# Mutations in a minibinder against a Peptoniphilus DUF1492 protein

The target is a DUF1492 domain-containing protein from Peptoniphilus.

Target sequence: MTKKEFREIIYLDHLINSKLRLLDNLKSSRLQVKGMQLKSDVVQVSKQGNKQEDLIIRILDLEKEITKDIDKLIREKKKAKTIIDKLDGPYKVIMSMRYLECMKWEEIAYRLDYSIQAVYKIHGQALKRVE

Starting binder sequence: NEDAGLSEDEKEAKRENKMDKKIYEEMSEDSRALAALLPRLVLQALNALDGSDDPEAIRARARAIAAPLLPAMERAQARRRARGEPPNN

This is the structural model for those sequences.
Amino acid sequence: MTKKEFREIIYLDHLINSKLRLLDNLKSSRLQVKGMQLKSDVVQVSKQGNKQEDLIIRILDLEKEITKDIDKLIREKKKAKTIIDKLDGPYKVIMSMRYLECMKWEEIAYRLDYSIQAVYKIHGQALKRVE
Amino acid sequence: NEDAGLSEDEKEAKRENKMDKKIYEEMSEDSRALAALLPRLVLQALNALDGSDDPEAIRARARAIAAPLLPAMERAQARRRARGEPPNN
Repeated sequence: MTKKEFREIIYLDHLINSKLRLLDNLKSSRLQVKGMQLKSDVVQVSKQGNKQEDLIIRILDLEKEITKDIDKLIREKKKAKTIIDKLDGPYKVIMSMRYLECMKWEEIAYRLDYSIQAVYKIHGQALKRVE
Repeated sequence: NEDAGLSEDEKEAKRENKMDKKIYEEMSEDSRALAALLPRLVLQALNALDGSDDPEAIRARARAIAAPLLPAMERAQARRRARGEPPNN
């Protein structure tokens, strides 16, 4: 498993969270369009009815994307776990926290009572061992 | 010049940390709670699969993770509307 494949795990985690936020915003926009339809004249109601259908389609598509991305994230973490389980000591701990738990760097440092620079160094050494 | 003496891997992790902090500071409390939930749910799925490569089992776990996340977003939206706050960014 390459450095790129480990970074893909973090990317997927961020991507799913971004899509969840986008989904929330689309659902809010759908509610706003529905409210405008109740207050608009006939011409505006017809135009906003088409916009409501477009938003519903986008919402359903995004939900499918999120589920597919979670499937991919499970698969990538499975591969990572097989490799990480072969590591020992602080290398295994930091790689598990980072790539299996998707933990932020400052939280890893806090939980291990390490400086963040020590965490970066140990992580870099762990990446060389899994090459 | 804080990057002096850092390896490329260390520089990348430092950049990731800076981005993580910026994203976290810009997130709503509800978005932060959901962001913390996702990795926990995926780890639970890995443990439940116990090394299985069965594509249908993995898809079922992905759906099981998505199911609670989607309603949680609706509850967060309702709380923001009750407080008069704008939609989540």

All structures and binding changes described here are computational predictions, and none has been confirmed by measurement.

## N17W + L43M + R59H

Binder N17, in helix 1, rests against target W105 and E106 and hydrogen-bonds to target Y120. Binder L43 (helix 2) grazes target L100 and E101, and binder R59 (helix 3) lies near the similarly charged target R75. Carrying N17W + L43M + R59H, the binder is predicted to bind far worse than the starting sequence, which remains the working design.

Binder M43 meets target L100, and H59 hydrogen-bonds to target D71. However, W17 retains only target W105, and binder E16 and K21 lose their bonds to target W105 and E106, suggesting that the bulky ring disturbs helix 1.

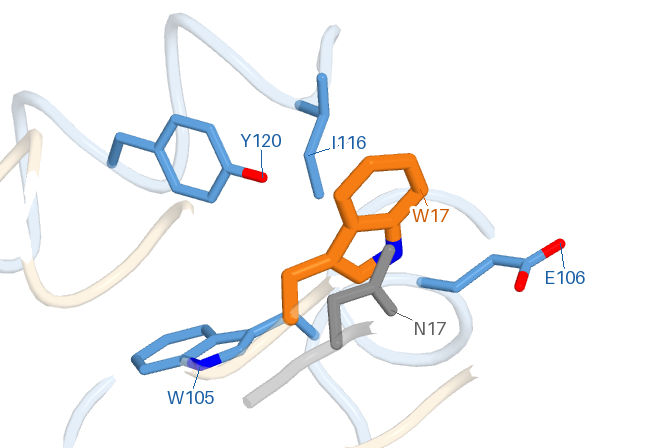
N17W, with the old side chain in gray, the new one in orange, and target W105, E106, I116 and Y120 in blue. The close-ups each come from a single predicted structure, whose polar contacts are dashed; only those that persist from model to model count as bonds in the text.

## P39N + S52I + N88D

Binder P39, in helix 2, contacts target E101 and C102. In the loops, S52 hydrogen-bonds through its backbone to target K78, and N88 skims target R21, D24 and N25. As a result of P39N + S52I + N88D, predicted affinity is gained, and this mutant becomes the working design.

N39 hydrogen-bonds to the backbone of target E101, I52 keeps the backbone bond, and D88 sits near the likewise acidic target D24. Binder L46 gains target K81 and L100 while losing I74. Replacing proline may let helix 2 settle differently, although no mutation is tested alone.

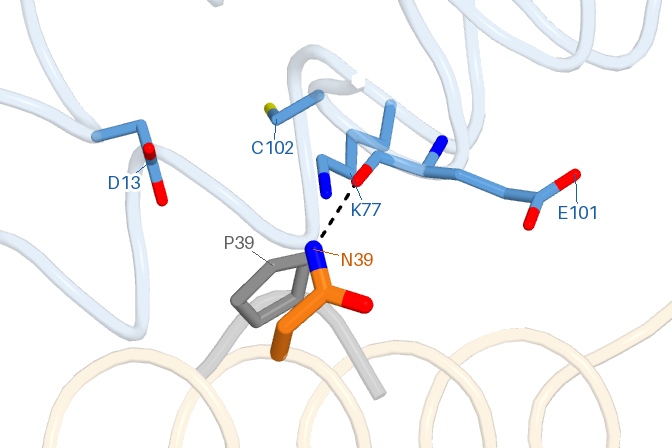
P39N beside target D13, K77, E101 and C102.

## N17Y + I65W + L70Y

Binder N17 hydrogen-bonds to target Y120, while I65 and L70 in helix 3 contact target I70 and E63, respectively. Benchmarked against the working design, the N17Y + I65W + L70Y mutant ranks far lower for predicted binding and is dropped.

Y17 touches target W105, E106 and Y120 without the hydrogen bond, and binder K21 again loses target E106. W65 makes no lasting contact, while Y70 adds target L23. Crowding at position 17 is plausible, as is a cost from lost packing at 65.

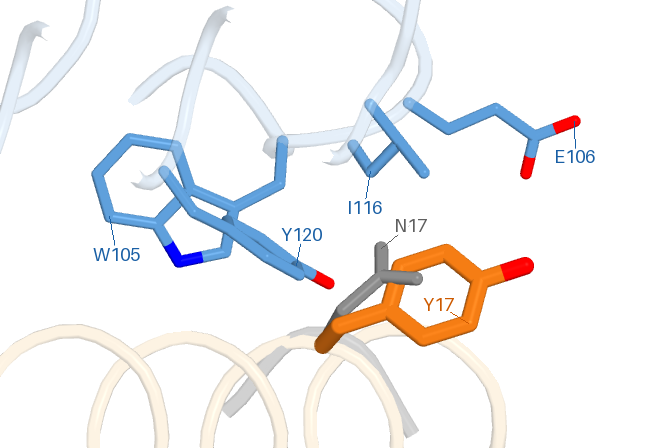
N17Y beside target W105, E106, I116 and Y120.

## L38V + L46P + N89D

In helix 2, binder L38 lies against target I16 and I70, and L46 against target K77, K78, K81 and L100. The terminal N89 grazes target N25. Carrying L38V + L46P + N89D, the binder is expected to bind far worse, and the mutant is discarded.

The complex cannot be modelled reliably, so the new contacts are unknown. Proline, which lacks a backbone amide hydrogen, may disrupt helix 2, and valine may be too short for the hydrophobic patch.

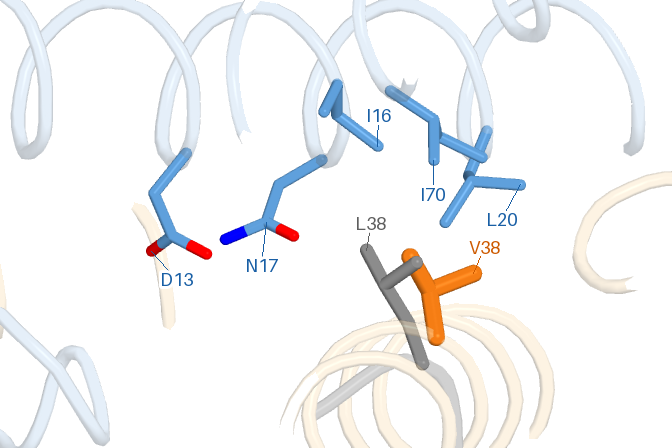
L38V with target I16, L20 and I70.

## E2D + R61G

Binder E2, near the N-terminus, does not engage the target, and R61 in helix 3 only brushes target I74. As a result of E2D + R61G, predicted affinity is neither gained nor lost, and the working design stands.

Both replacements remain peripheral, which probably explains the tolerance, and binder I65 picks up target I74.

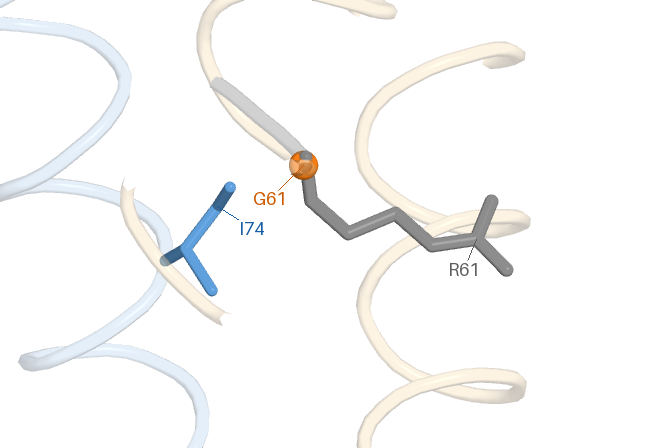
R61G near target I74.

## M73L + A78E

In helix 3, binder M73 covers target L20, L23 and D24, while A78 has no regular partner. Benchmarked against the working design, the M73L + A78E mutant ranks about equally for predicted binding and is not retained.

L73 keeps target L23 and D24 but loses L20, and E78 stays free. Leucine appears to be an adequate hydrophobic substitute.

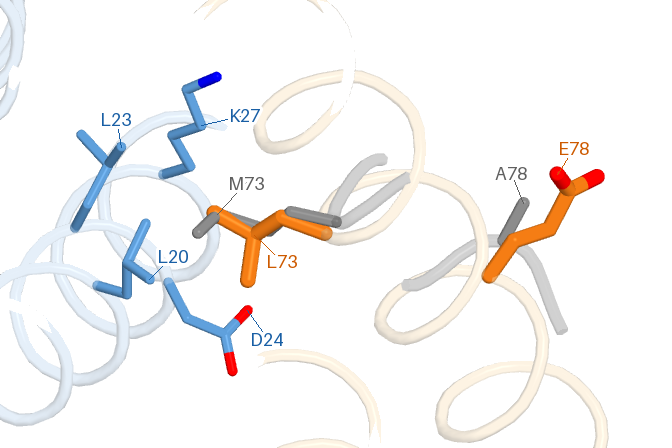
M73L + A78E with target L20, L23, D24 and K27.

## S31R + L34A

In helix 2, binder S31 contacts target R21, and L34 contacts target L20. Carrying S31R + L34A, the binder is predicted to bind like the working design, which is kept.

R31 forms a salt bridge with target D24 but lies against the positive target R21. A34 gives up the leucine contact, and binder M73 loses target L20 and L23. The gain and losses may cancel.

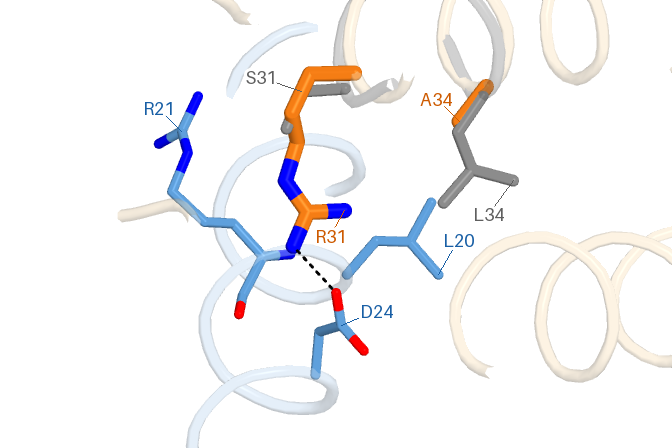
S31R + L34A with target L20, R21 and D24.

## S31D + I58V

Binder S31 touches target R21, and I58 in helix 3 sits against target I74, R75 and K78. As a result of S31D + I58V, computed affinity is essentially unchanged, and neither mutation is adopted.

D31 only grazes target R21 despite their opposite charges. V58 and binder D53 both lose target K78, but valine retains target I74 and R75, which may be sufficient.

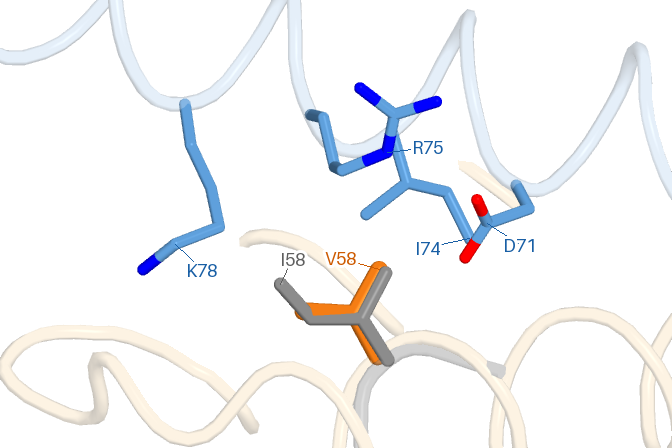
I58V beside target D71, I74, R75 and K78.

## L46M + L70I + D88H

Binder L46 contacts target K77, K78, K81 and L100, binder L70 contacts target E63, and D88 lies near target D24. Benchmarked against the working design, the L46M + L70I + D88H mutant ranks about level for predicted binding and is set aside.

M46 keeps the same partners, I70 adds target L23, and H88 leaves the interface. The hydrophobic swaps appear conservative, and removing the acidic pairing brings no evident benefit.

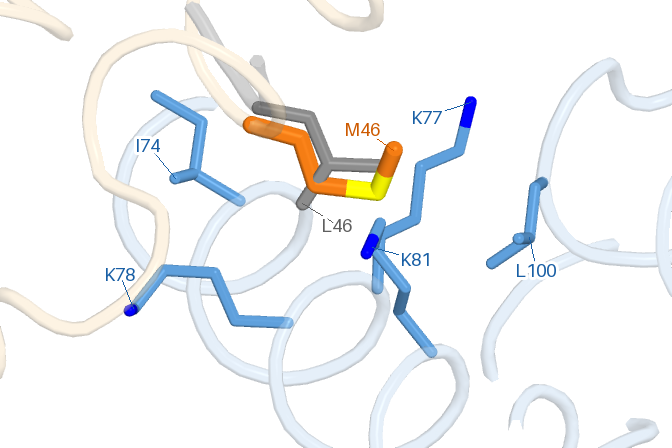
L46M among target K77, K78, K81 and L100.

## E16D + K21V + N89L

In helix 1, binder E16 forms a salt bridge with target R98 and a hydrogen bond with target W105, and K21 pairs with target E106. Binder N89 skims target N25. Carrying E16D + K21V + N89L, the binder is expected to bind like the working design, which stays in place.

The shorter D16 pairs with target R7 instead, V21 still touches target E106, and L89 reaches target R21 and D24. The original salt bridges seem replaceable, at least alongside these new contacts.

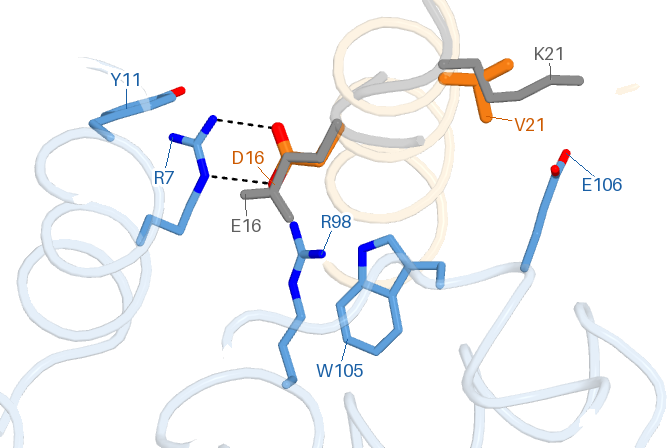
E16D + K21V with target R7, R98, W105 and E106.

## K14V + N89Y

Binder K14, in helix 1, leans on target Y120, and N89 lightly touches target N25. As a result of K14V + N89Y, predicted affinity is neither gained nor lost, and the mutant is not kept.

V14 preserves the contact with target Y120, suggesting that it needs no positive charge. Y89 meets target N25 and S28, but contacts from a potentially mobile chain end may contribute little.

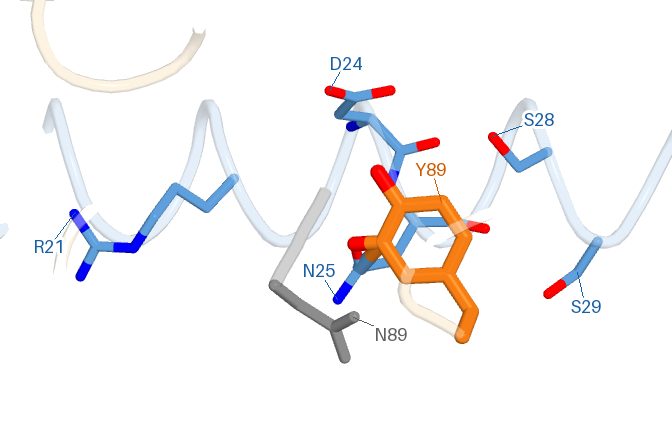
N89Y near target N25 and S28, with the old binder laid onto the new pose.

## E16Y + R80Q

Binder E16 bonds to target R98 and W105, and R80 in helix 3 forms a salt bridge with target D24. Benchmarked against the working design, the E16Y + R80Q mutant ranks lower for predicted binding and is dropped.

Y16 contacts target R7, I10 and Y11, hydrogen-bonding to the last, while Q80 disengages. Unlike aspartate, tyrosine offers no substitute salt bridge, so lost charge pairing at either position may explain the decline.

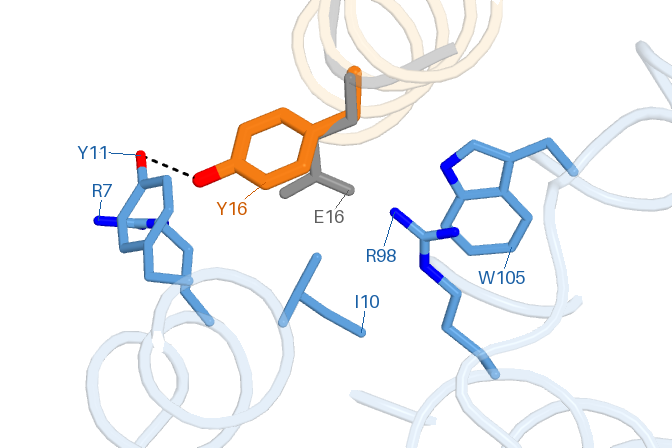
E16Y with target R7, I10, Y11, R98 and W105.

## D20Q + M73Q + D88E

Binder D20, in helix 1, hydrogen-bonds to target H14, pairs with target R98 and touches target K104. Binder M73 covers target L20, L23 and D24, and D88 also neighbors target D24. Carrying D20Q + M73Q + D88E, the binder is predicted to bind worse, so the working design stands.

Q20 replaces the salt bridge with a hydrogen bond. Q73 bonds to the backbone of target L20 but loses target L23, and E88 makes no persistent contact. The missing charge at 20 and reduced hydrophobic packing at 73 are both possible causes.

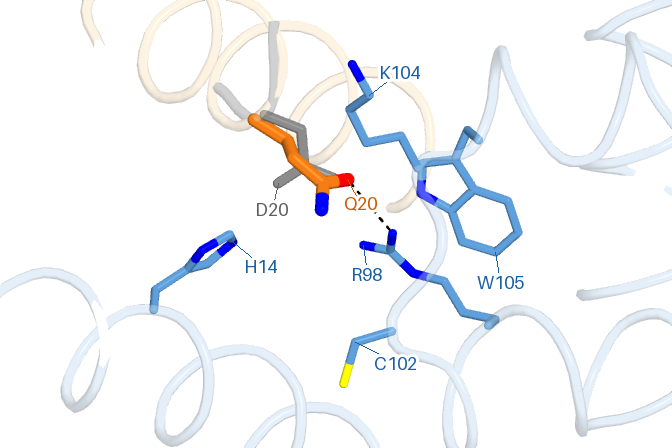
D20Q beside target H14, R98 and K104.

## K14V + N39Y + V42E

Binder K14 contacts target Y120. In helix 2, N39 bonds to the backbone of target E101, and V42 sits against target L73 and K77. As a result of K14V + N39Y + V42E, much predicted affinity is lost, and the mutant is discarded.

No dependable binding arrangement emerges. Because K14V is tolerated alongside N89Y, the helix 2 mutations are the likelier causes: glutamate may bury a charge beside target L73, and tyrosine may be too large at 39.

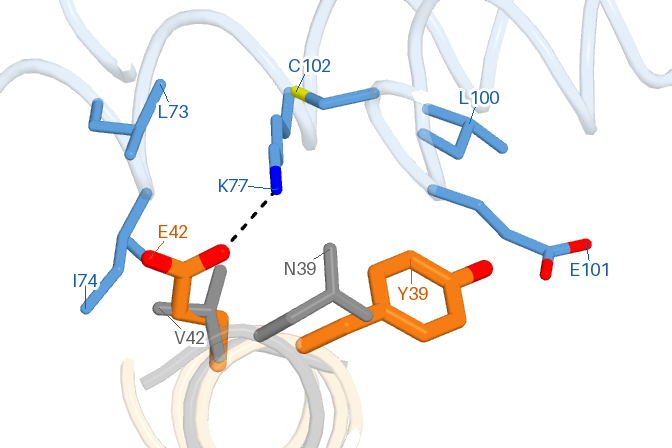
N39Y + V42E with target L73, K77, E101 and C102.

## A13D + D20E + D88E

Binder A13, in helix 1, nestles against target W105 and Y120, with a backbone hydrogen bond to the former. D20 pairs with target R98, and D88 lies near target D24. Benchmarked against the working design, the A13D + D20E + D88E mutant ranks about equally for predicted binding and is not adopted.

D13 keeps the aromatic contacts and adds bonds to target R7 and H123, perhaps offsetting binder N17's lost hydrogen bond to target Y120. E20 retains the salt bridge to target R98, suggesting that charge matters more there than length.

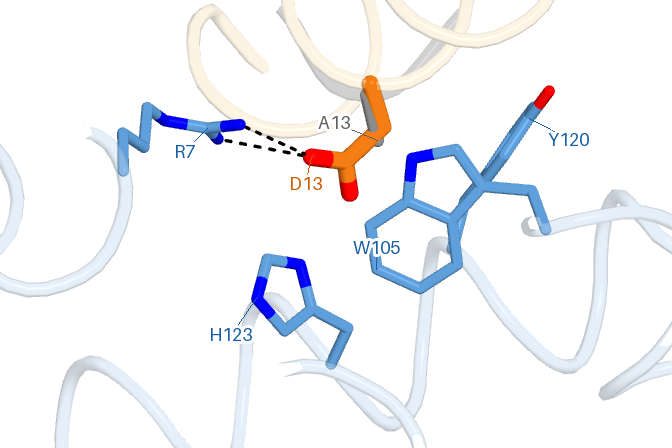
A13D among target R7, W105, Y120 and H123.

## R59Q + P71R

In helix 3, binder R59 now only brushes target D71, and P71 has no regular target partner. Carrying R59Q + P71R, the binder is predicted to bind better, and this mutant becomes the working design.

Q59 and R71 are just as peripheral, and binder I23 loses target H14, so the contacts do not explain the gain. Removing proline may stabilize helix 3, or removing a positive charge may ease repulsion from target R75.

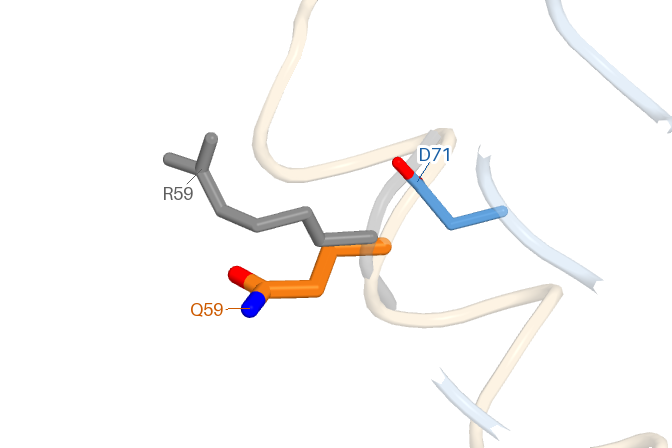
R59Q near target D71.

## E12I + M73Q

Binder E12, in helix 1, rests on target R7, and M73 covers target L20, L23 and D24. As a result of E12I + M73Q, predicted affinity is neither gained nor lost, and the new working design is kept.

I12 still contacts target R7, and Q73 hydrogen-bonds to target D24 and K27, apparently compensating for lost packing. With M73Q and D88E each tolerated in other combinations, D20Q is the likeliest cause of the decline in D20Q + M73Q + D88E.

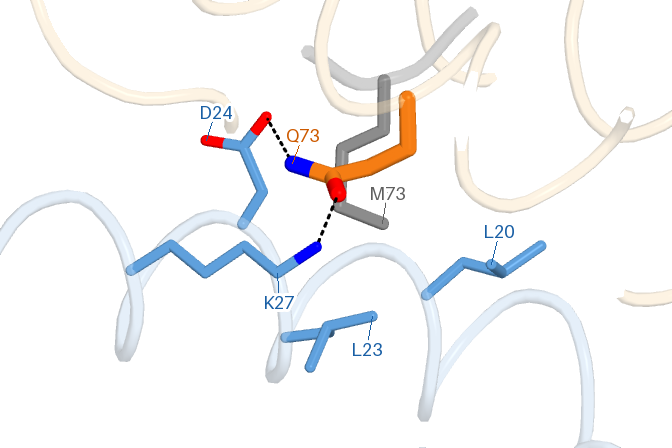
M73Q beside target L20, L23, D24 and K27.

## I52Q + L69Y + P87I

Binder I52 bonds through its backbone to target K78, L69 in helix 3 grazes target I70, and P87 in the tail touches target S28. Benchmarked against the working design, the I52Q + L69Y + P87I mutant ranks about the same for predicted binding and is not retained.

Q52 keeps the backbone bond, and I87 shifts to target N25. Y69 reaches target I16, L20 and I66 and hydrogen-bonds to target N17. This may be offset elsewhere, as binder D20 loses its hydrogen bond to target H14 and binder E74 approaches the acidic target E63.

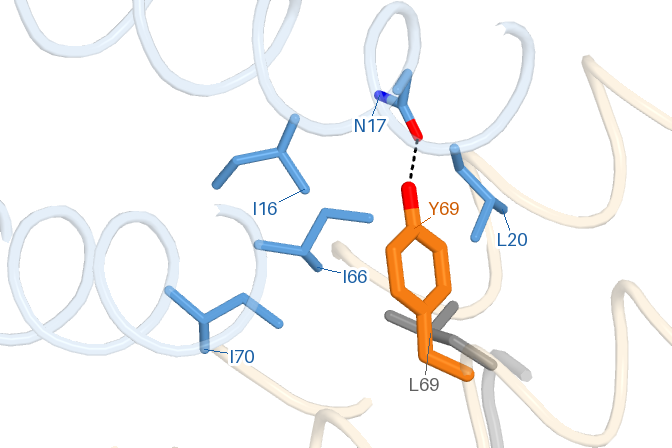
L69Y among target I16, N17, L20, I66 and I70.

## D20N + V42D + A66K

Binder D20 engages target H14, R98 and K104, and V42 contacts target L73 and K77. Binder A66, in helix 3, skims target T67 and I70. Carrying D20N + V42D + A66K, the binder is predicted to bind far worse, and the mutant is dropped.

The binder shifts on the target. N20 retains only target H14, D42 disengages, and K66 touches target E63 in place of binder L70. Neutralizing position 20 and placing an acid at 42 both echo earlier losses, though their effects cannot be separated.

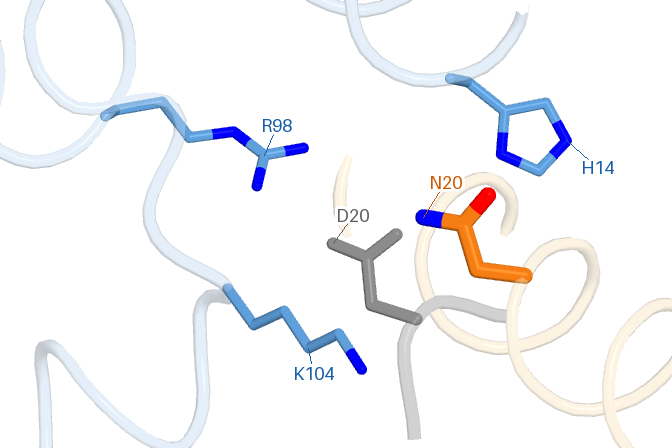
D20N beside target H14, R98 and K104.

## The final design and what the target favors

The best design carries P39N + S52I + R59Q + P71R + N88D and is predicted to bind far better than the starting binder.

Final binder sequence: NEDAGLSEDEKEAKRENKMDKKIYEEMSEDSRALAALLNRLVLQALNALDGIDDPEAIQARARAIAAPLLRAMERAQARRRARGEPPDN

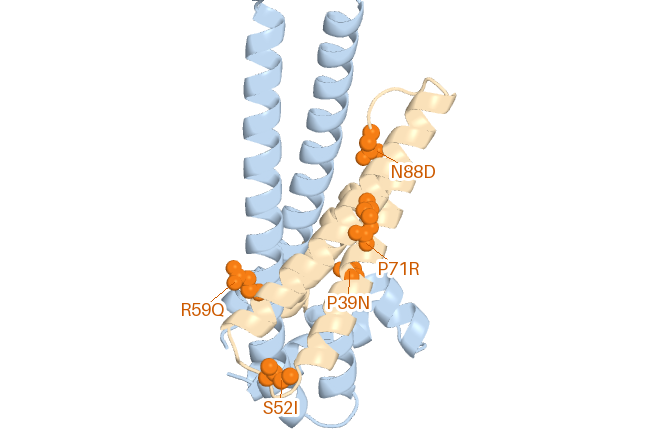
The final complex, with the target in pale blue, the binder in pale orange, and side chains that differ from the start as orange spheres.

On binder helix 1, the predictions favor acids facing the target's arginines: aspartate or glutamate at 20 for target R98, and probably an acid at 16 for target R98 or R7. Compact side chains at 13 and 17 suit target W105 and Y120, while positions 12, 14 and 21 tolerate branched hydrophobic residues.

On helix 2, they favor aliphatic side chains: leucine at 38 against target I16 and I70, valine at 42 against target L73 and K77, and leucine or methionine at 46 against target L100 and nearby lysines. Asparagine suits position 39. Loop position 52 reaches target K78 through its backbone and accepts varied side chains.

On helix 3, hydrophobic residues at 58, 62 and 65 cover the surface around target I70 and I74. Position 73 accepts methionine, leucine or glutamine, while binder Q77 and R80 supply polar bonds to target D24. Glutamine at 59 together with arginine at 71 is favored despite making little contact, whereas added contacts at 69 or 89 bring no evident gain.

The predictions argue against aromatic bulk at 17, neutral amides at 20, acids at 42 and proline at 46. Each of these is inferred from mutants carrying several mutations, and the first three are better supported because each recurs with a different substitution.